Side-chain changes in a nanobody against a PEP-CTERM protein

A tryptophan on a β-strand, close to a proline-rich loop, marks the site considered here on a PEP-CTERM protein-sorting domain-containing protein from the Telluria group. All structures and binding outcomes below are computed predictions, not measurements.

Target: MQATLIRTAFAAALLCSGAAQAGTIDTHAFTLDSAGDGPAADIALIGDDANRATFSLDGLMRHMHSSVDSAGVPSASTDSPAQAGYGIGVKSGYRITGLTISGTFSGSLAPADGGAAGNDIGLSFVAWPPGQVPLWSNYAHAVDLDGDHAFSVTLGTQALRGEFLLGVLGSATASADSALFHDDATDTDSWLGSAAQVRVGNLVLTVDVAPVPEPQAWLMLLGGMGALGAWRRRVSAARNASQQ

Starting nanobody: QVQLQESGGGLVQAGGSLRLSCAASGNIFNILIMGWYRQAPGKERELVASIIGRAFTIYADSVKGRFTISRDNAKNTVYLQMNSLKPEDTAVYYCAAIRYRNGYLNPYDASSYDYWGQGTQVTVSS

This is the structural model for those sequences.
Amino acid sequence: MQATLIRTAFAAALLCSGAAQAGTIDTHAFTLDSAGDGPAADIALIGDDANRATFSLDGLMRHMHSSVDSAGVPSASTDSPAQAGYGIGVKSGYRITGLTISGTFSGSLAPADGGAAGNDIGLSFVAWPPGQVPLWSNYAHAVDLDGDHAFSVTLGTQALRGEFLLGVLGSATASADSALFHDDATDTDSWLGSAAQVRVGNLVLTVDVAPVPEPQAWLMLLGGMGALGAWRRRVSAARNASQQ
Amino acid sequence: QVQLQESGGGLVQAGGSLRLSCAASGNIFNILIMGWYRQAPGKERELVASIIGRAFTIYADSVKGRFTISRDNAKNTVYLQMNSLKPEDTAVYYCAAIRYRNGYLNPYDASSYDYWGQGTQVTVSS
Repeated sequence: MQATLIRTAFAAALLCSGAAQAGTIDTHAFTLDSAGDGPAADIALIGDDANRATFSLDGLMRHMHSSVDSAGVPSASTDSPAQAGYGIGVKSGYRITGLTISGTFSGSLAPADGGAAGNDIGLSFVAWPPGQVPLWSNYAHAVDLDGDHAFSVTLGTQALRGEFLLGVLGSATASADSALFHDDATDTDSWLGSAAQVRVGNLVLTVDVAPVPEPQAWLMLLGGMGALGAWRRRVSAARNASQQ
Repeated sequence: QVQLQESGGGLVQAGGSLRLSCAASGNIFNILIMGWYRQAPGKERELVASIIGRAFTIYADSVKGRFTISRDNAKNTVYLQMNSLKPEDTAVYYCAAIRYRNGYLNPYDASSYDYWGQGTQVTVSS
């Protein structure tokens, strides 16, 4: 009884924060659709408030993880590329004022004495209106990380309205070179292993939003300027007519 | 630095197919966009296709529906599958790449590309 009620309440709480549906997430200011890129595109809405929506990039975090151990061989390396595409449709009455990706790269390096260990992790993102240029990009990158490296990188996007694609591209690479050990007593060689790993955590997409003036407000502004212009023309015409 | 090496060019009859390959070597994690340009005799280089990552593609109107760009990140290689070839497709085909960038870039502008291959000749006979 207790376990069933806890699971039900937990699921309801997650659904109340903006349910993630396969392929499409609806916020108050825009829709976000995974462009069919499979599990690397898995994404969860964390928050949706008046000026901001936030998302956890769960698929990219799971796939941007590389770990290697070279024991028994001269060297080993691995690369874990990941990418995700999101279609974004900005709702009438809103604009996107900023797109930010933040997170923490974490890595470790454990070279054998006489060996080597390295890692490389990077993430780039691109905003791309379909059939249009220019593209706007930014990136975060860390090399040979032994510890944590927090990052926050932003696209300035004051003109983002309508439909566009957001591409997020990442790679996590680890490499290890063993140390050669020769045992003189047995006349044999062996490879003392090195190890490396790198990953990204707390990977968050932040979408800053702002309302735009309603079309009626723009029409009233233009109408006011037109009426002021028409008033000036009437005053000038009346003055000219009285002089004639 | 990044080095780009094209292969797969040659002579083919109209209506035929070719697959171009471009292998990238060096510091490949600097690459944001890979693409293909072509230059026919007496003409300027023009974009054929570009790919951002593995899936985000751009095509010139003249090749849409006939050519397909793809990228194999495990092999650090980009491909151009060219089907239904026409004599007008005869050109030297160049592989090109744009590195990571903070800011705006234009995949249709050859000056945006940081790295270029040496080119491979494609000749389509009537």

Numbering is sequential along each chain, and residues are the binder's unless assigned to the target. Of the three binding loops, CDR1 touches target Asp79, Val126 and Thr173, CDR2 lies against target Trp128 and neighbouring strands, and CDR3 runs along target Val133 to Tyr139. Each variant is made from the parent, the best design so far, and its changes are carried forward only if it improves on that parent.

The first variant changes leucine 32 to phenylalanine, isoleucine 33 to proline, glycine 53 to aspartate and arginine 54 to glycine. Judged against the parent, its predicted hold is far looser. Leu32 in CDR1 originally rests on target Val126, while Arg54 in CDR2 packs against target Gln83 and makes a backbone hydrogen bond to it. The variant cannot be placed reliably, and no single change can be blamed.

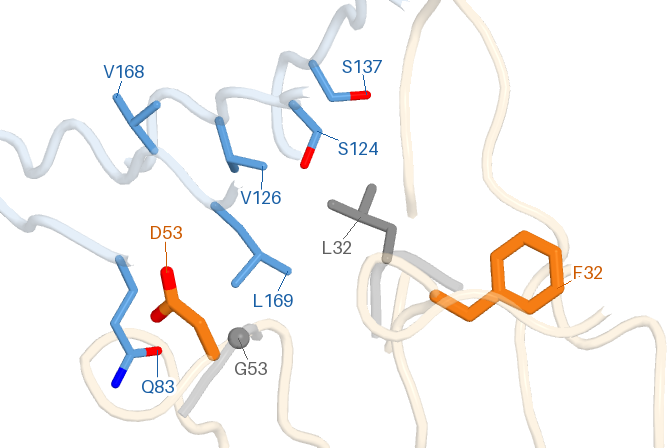
Glycine 53 to aspartate and leucine 32 to phenylalanine near target Gln83 and Val126, with old side chains gray, new ones orange and target residues blue. Here and below, any dashes link polar atoms that lie close in one sampled model; the text goes by what most predictions agree on, which may be fewer bonds.

For arginine 101 to serine with tyrosine 104 to leucine, both in CDR3, binding is expected to fall. Ser101 keeps the backbone hydrogen bond to target Ser137, and Leu104 still meets target Pro134 and Trp136, so the contacts do not explain the decline.

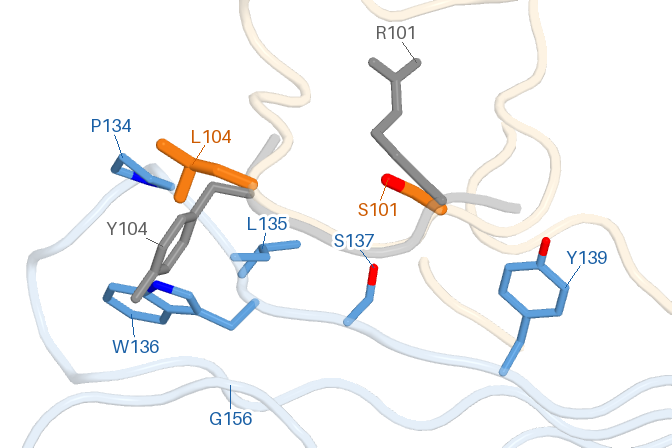
Tyrosine 104 to leucine and arginine 101 to serine, with target Pro134, Trp136 and Ser137.

Changing asparagine 102 to lysine, glycine 103 to leucine, leucine 105 to serine and proline 107 to leucine leaves the modelled hold far looser. In the parent, Gly103 and Leu105 pair backbone to backbone with target Ser137 and Leu135, much like an added β-strand. No dependable binding position remains, perhaps because the changes together disturb the shape this pairing requires.

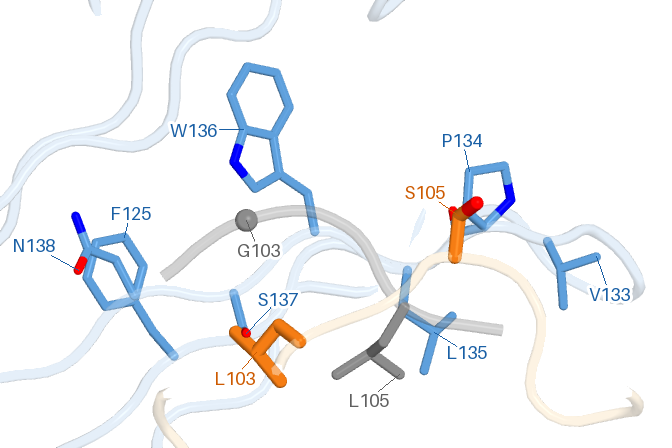
Glycine 103 to leucine and leucine 105 to serine, laid onto the parent's pose beside target Leu135 and Ser137.

The next variant carries tyrosine 104 to phenylalanine and proline 107 to threonine, and is predicted to be the weaker binder. Phe104 keeps target Pro134 but loses target Trp136, and Thr107 only grazes target Leu135, where the proline packs. Arg54 also stops packing against target Gln83. Either the missing hydroxyl or a more flexible loop could contribute.

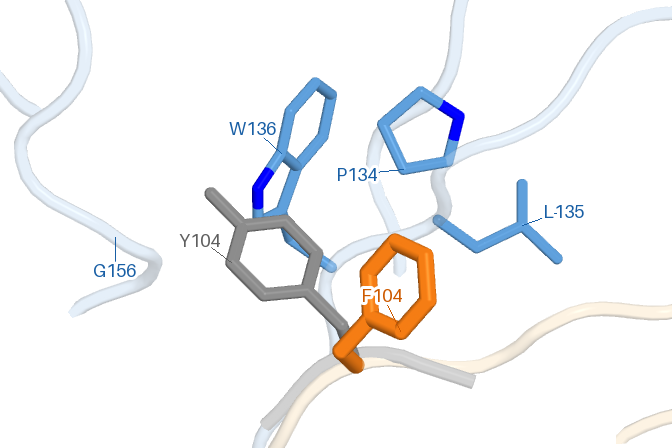
Tyrosine 104 to phenylalanine, with target Pro134 and Trp136.

With leucine 32 to alanine and isoleucine 58 to phenylalanine, the computed hold is looser than the parent's. The short alanine no longer reaches target Val126, and Phe58 in CDR2 merely brushes target Trp128. The lost hydrophobic contact may outweigh new packing between Leu105 and target Ser137.

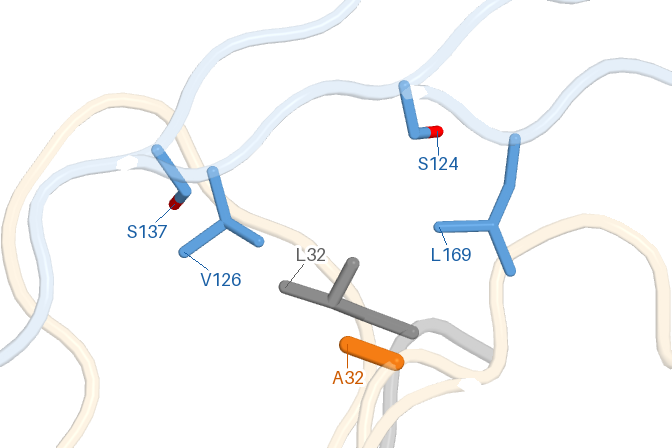
Leucine 32 to alanine, with target Val126 and Leu169.

For isoleucine 33 to leucine with leucine 105 to asparagine, binding is expected to fall sharply. In the parent, Ile33 skims target Leu135 and Leu105 packs against it, whereas the variant has no well-defined placement. A polar amide may suit this hydrophobic neighbour poorly, though its effect is not isolated.

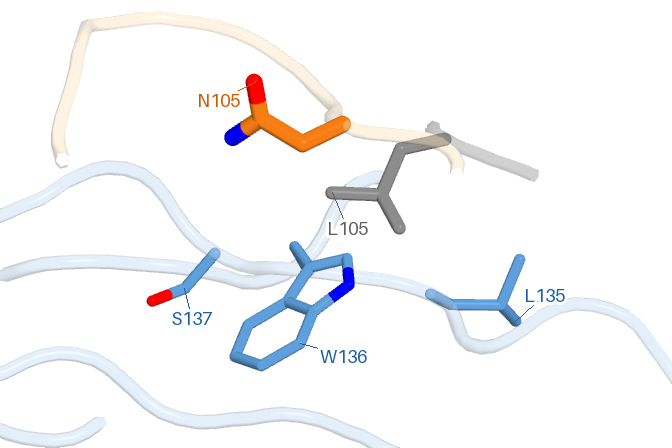
Leucine 105 to asparagine, with target Leu135, Trp136 and Ser137.

Changing phenylalanine 29 to leucine, glycine 53 to tyrosine, threonine 57 to phenylalanine and tyrosine 104 to phenylalanine leaves the predicted hold much looser. The parent's Phe29 lies on target Asp79 and Thr173, and Gly53 sits just within reach of target Gln83 and Leu169. A large ring at 53 might crowd these strands, but the variant's position is too uncertain to tell.

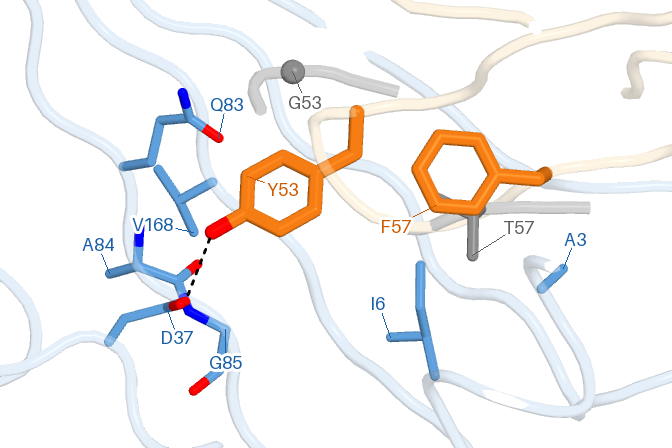
Glycine 53 to tyrosine and threonine 57 to phenylalanine, with target Asp37, Gln83 and Gly85.

Built with arginine 101 to methionine and proline 107 to tryptophan, the next variant is modelled as a far weaker binder. Neither the backbone bond from 101 to target Ser137 nor the packing of 107 on target Leu135 can be located with confidence. Replacing a compact, rigid proline with a bulky indole plausibly reshapes CDR3, although methionine may share responsibility.

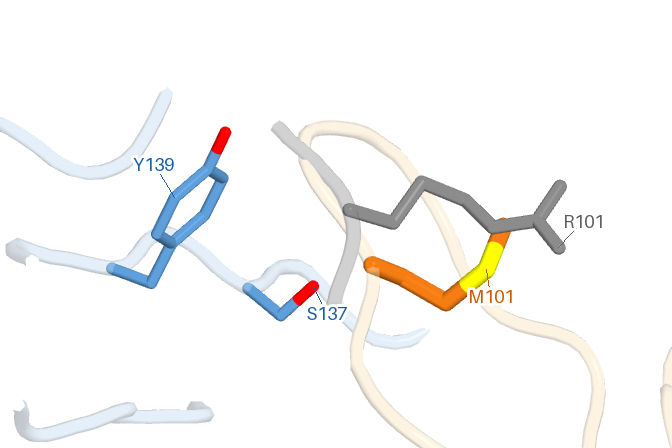
Arginine 101 to methionine, with target Ser137 and Tyr139.

Against the parent, isoleucine 52 to leucine with asparagine 102 to glycine gives a far looser predicted hold. Ile52 contacts target Trp128 and Leu169, and Asn102 contacts target Asn138, but the variant finds no convincing arrangement. Altered side-chain branching at 52 or added backbone freedom at 102 could be the cause.

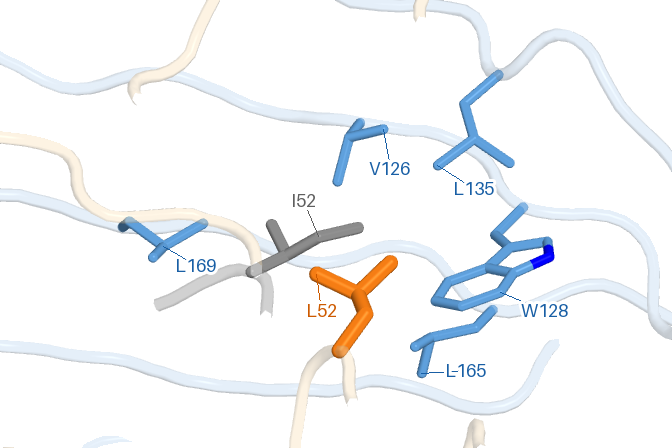
Isoleucine 52 to leucine, with target Val126, Trp128 and Leu169.

For alanine 55 to phenylalanine with leucine 105 to isoleucine, binding is expected to rise. Ala55 in CDR2 makes no lasting contact, whereas Phe55 covers target Ala84, Gly85 and Gly167, whose small size probably leaves room for a flat ring. The binder shifts, with Phe56 leaving target Gly85 and Leu32 reaching target Leu169. Ile105 keeps its backbone pairing with target Leu135 but loses the packing there. The ring is a plausible but unisolated source of the gain, and both changes enter the parent.

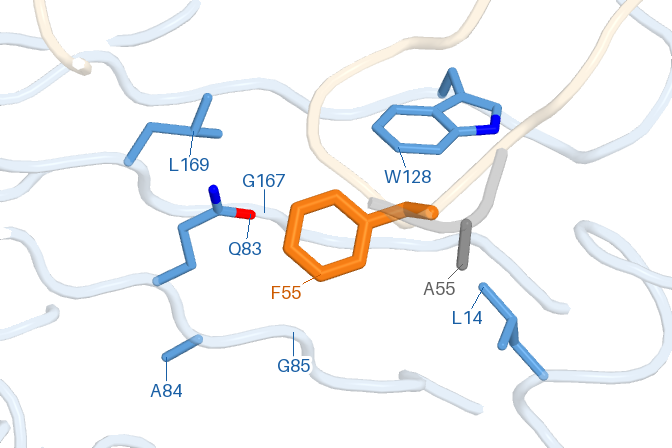
Alanine 55 to phenylalanine, with the old binder laid onto the new pose beside target Ala84, Gly85 and Gly167.

Changing leucine 32 to isoleucine and phenylalanine 56 to glutamate leaves the modelled hold tighter. Where Phe56 simply leans on target Trp128, Glu56 keeps that packing, adds target Pro130, and hydrogen bonds to target Trp128 and the backbone of target Gly131. A carboxylate suits the NH donors that an indole and a backbone offer. Ile32 meets target Val126 in place of Leu169, Tyr104 gains a hydrogen bond to target Trp136, and Pro107 reaches target Val133. Both changes are carried forward, their separate shares unknown.

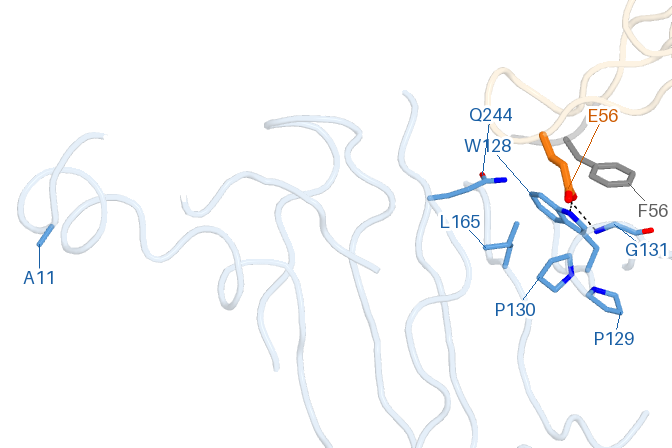
Phenylalanine 56 to glutamate, with target Trp128, Pro130 and Gly131.

A variant of this parent with asparagine 102 to glutamate and tyrosine 104 to aspartate is predicted to be much the weaker binder. Glu102 retains contact with target Asn138. Asp104 still touches target Pro134 but loses both the packing and the hydrogen bond to target Trp136, which may be costly in this setting.

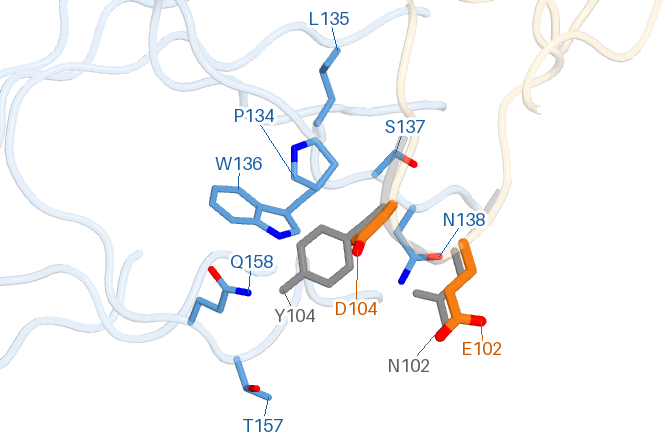
Tyrosine 104 to aspartate and asparagine 102 to glutamate, with target Pro134, Trp136 and Asn138.

The next variant combines isoleucine 58 to asparagine and tyrosine 100 to arginine with the same asparagine 102 to glutamate and tyrosine 104 to aspartate. Judged against the parent, its predicted hold is firmer. Arg100 keeps the tyrosine's contact with target Tyr139 and adds packing and a hydrogen bond to target His141, while Asn58 lightly touches target Gly131. The binder shifts, and Gly103 loses a hydrogen bond to target Ser137, though their backbones stay paired.

Asp104 again lacks contact with target Trp136, so the changes at 58 and 100, singly or together, appear to compensate. Arginine might do so through its new contacts or by balancing the added negative charge in CDR3. All four changes pass into the parent.

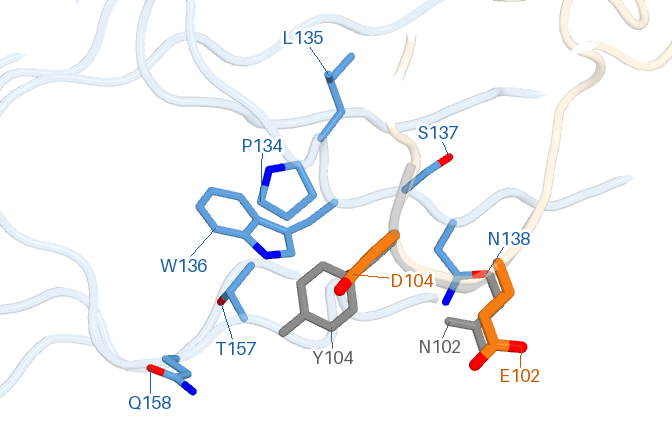
Tyrosine 104 to aspartate and asparagine 102 to glutamate in this variant, beside target Pro134, Trp136 and Asn138.

For arginine 54 to tyrosine with aspartate 104 to phenylalanine, binding is expected to fall. Tyr54 preserves the backbone bond and packing with target Gln83, and Phe104 regains target Trp136, but Glu56 slips off target Pro130. The contacts explain the result only partly, and the parent is retained.

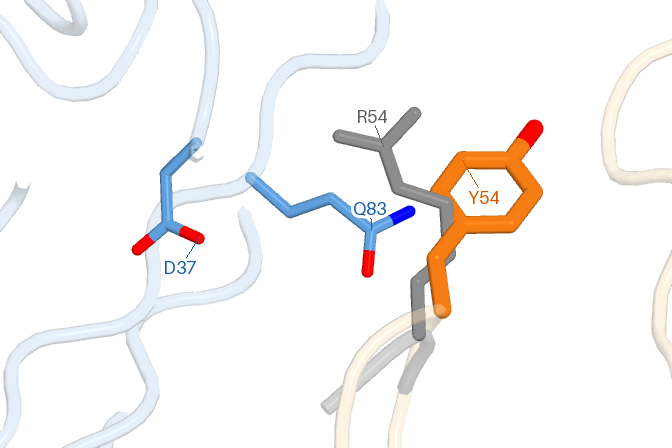
Arginine 54 to tyrosine, with target Asp37 and Gln83.

The best design overall carries Ile32, Phe55, Glu56, Asn58, Arg100, Glu102, Asp104 and Ile105. It has a confidently modelled interface and is predicted to bind far better than the starting nanobody.

Final design: QVQLQESGGGLVQAGGSLRLSCAASGNIFNIIIMGWYRQAPGKERELVASIIGRFETNYADSVKGRFTISRDNAKNTVYLQMNSLKPEDTAVYYCAAIRRREGDINPYDASSYDYWGQGTQVTVSS

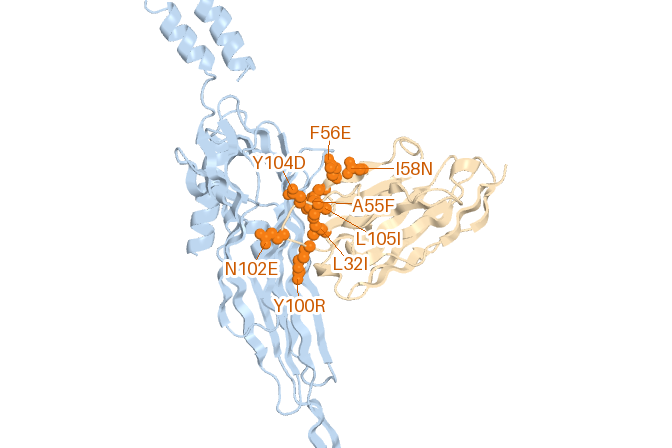
The whole final complex, with the target pale blue, the binder pale orange and side chains that differ from the start as orange spheres.

The predictions favor a binder that surrounds target Trp128 with CDR2. That means a branched hydrophobic isoleucine at 52, an aromatic ring at 55 over target Gly85 and Gly167, and a carboxylate at 56 to accept hydrogen bonds, with Arg54 holding target Gln83. In CDR3 they favor backbone pairing with target Leu135 and Ser137, supported by glycine at 103, an aliphatic side chain at 105 and proline at 107, plus an arginine at 100 that reaches target His141.

Changes to avoid, each seen only alongside others, include alanine at 32, aspartate or tyrosine at 53, polar side chains at 105 and replacement of Gly103 or Pro107. Acidic residues at 102 and 104 are favored only in company with Arg100 and Asn58, so those positions are best chosen together.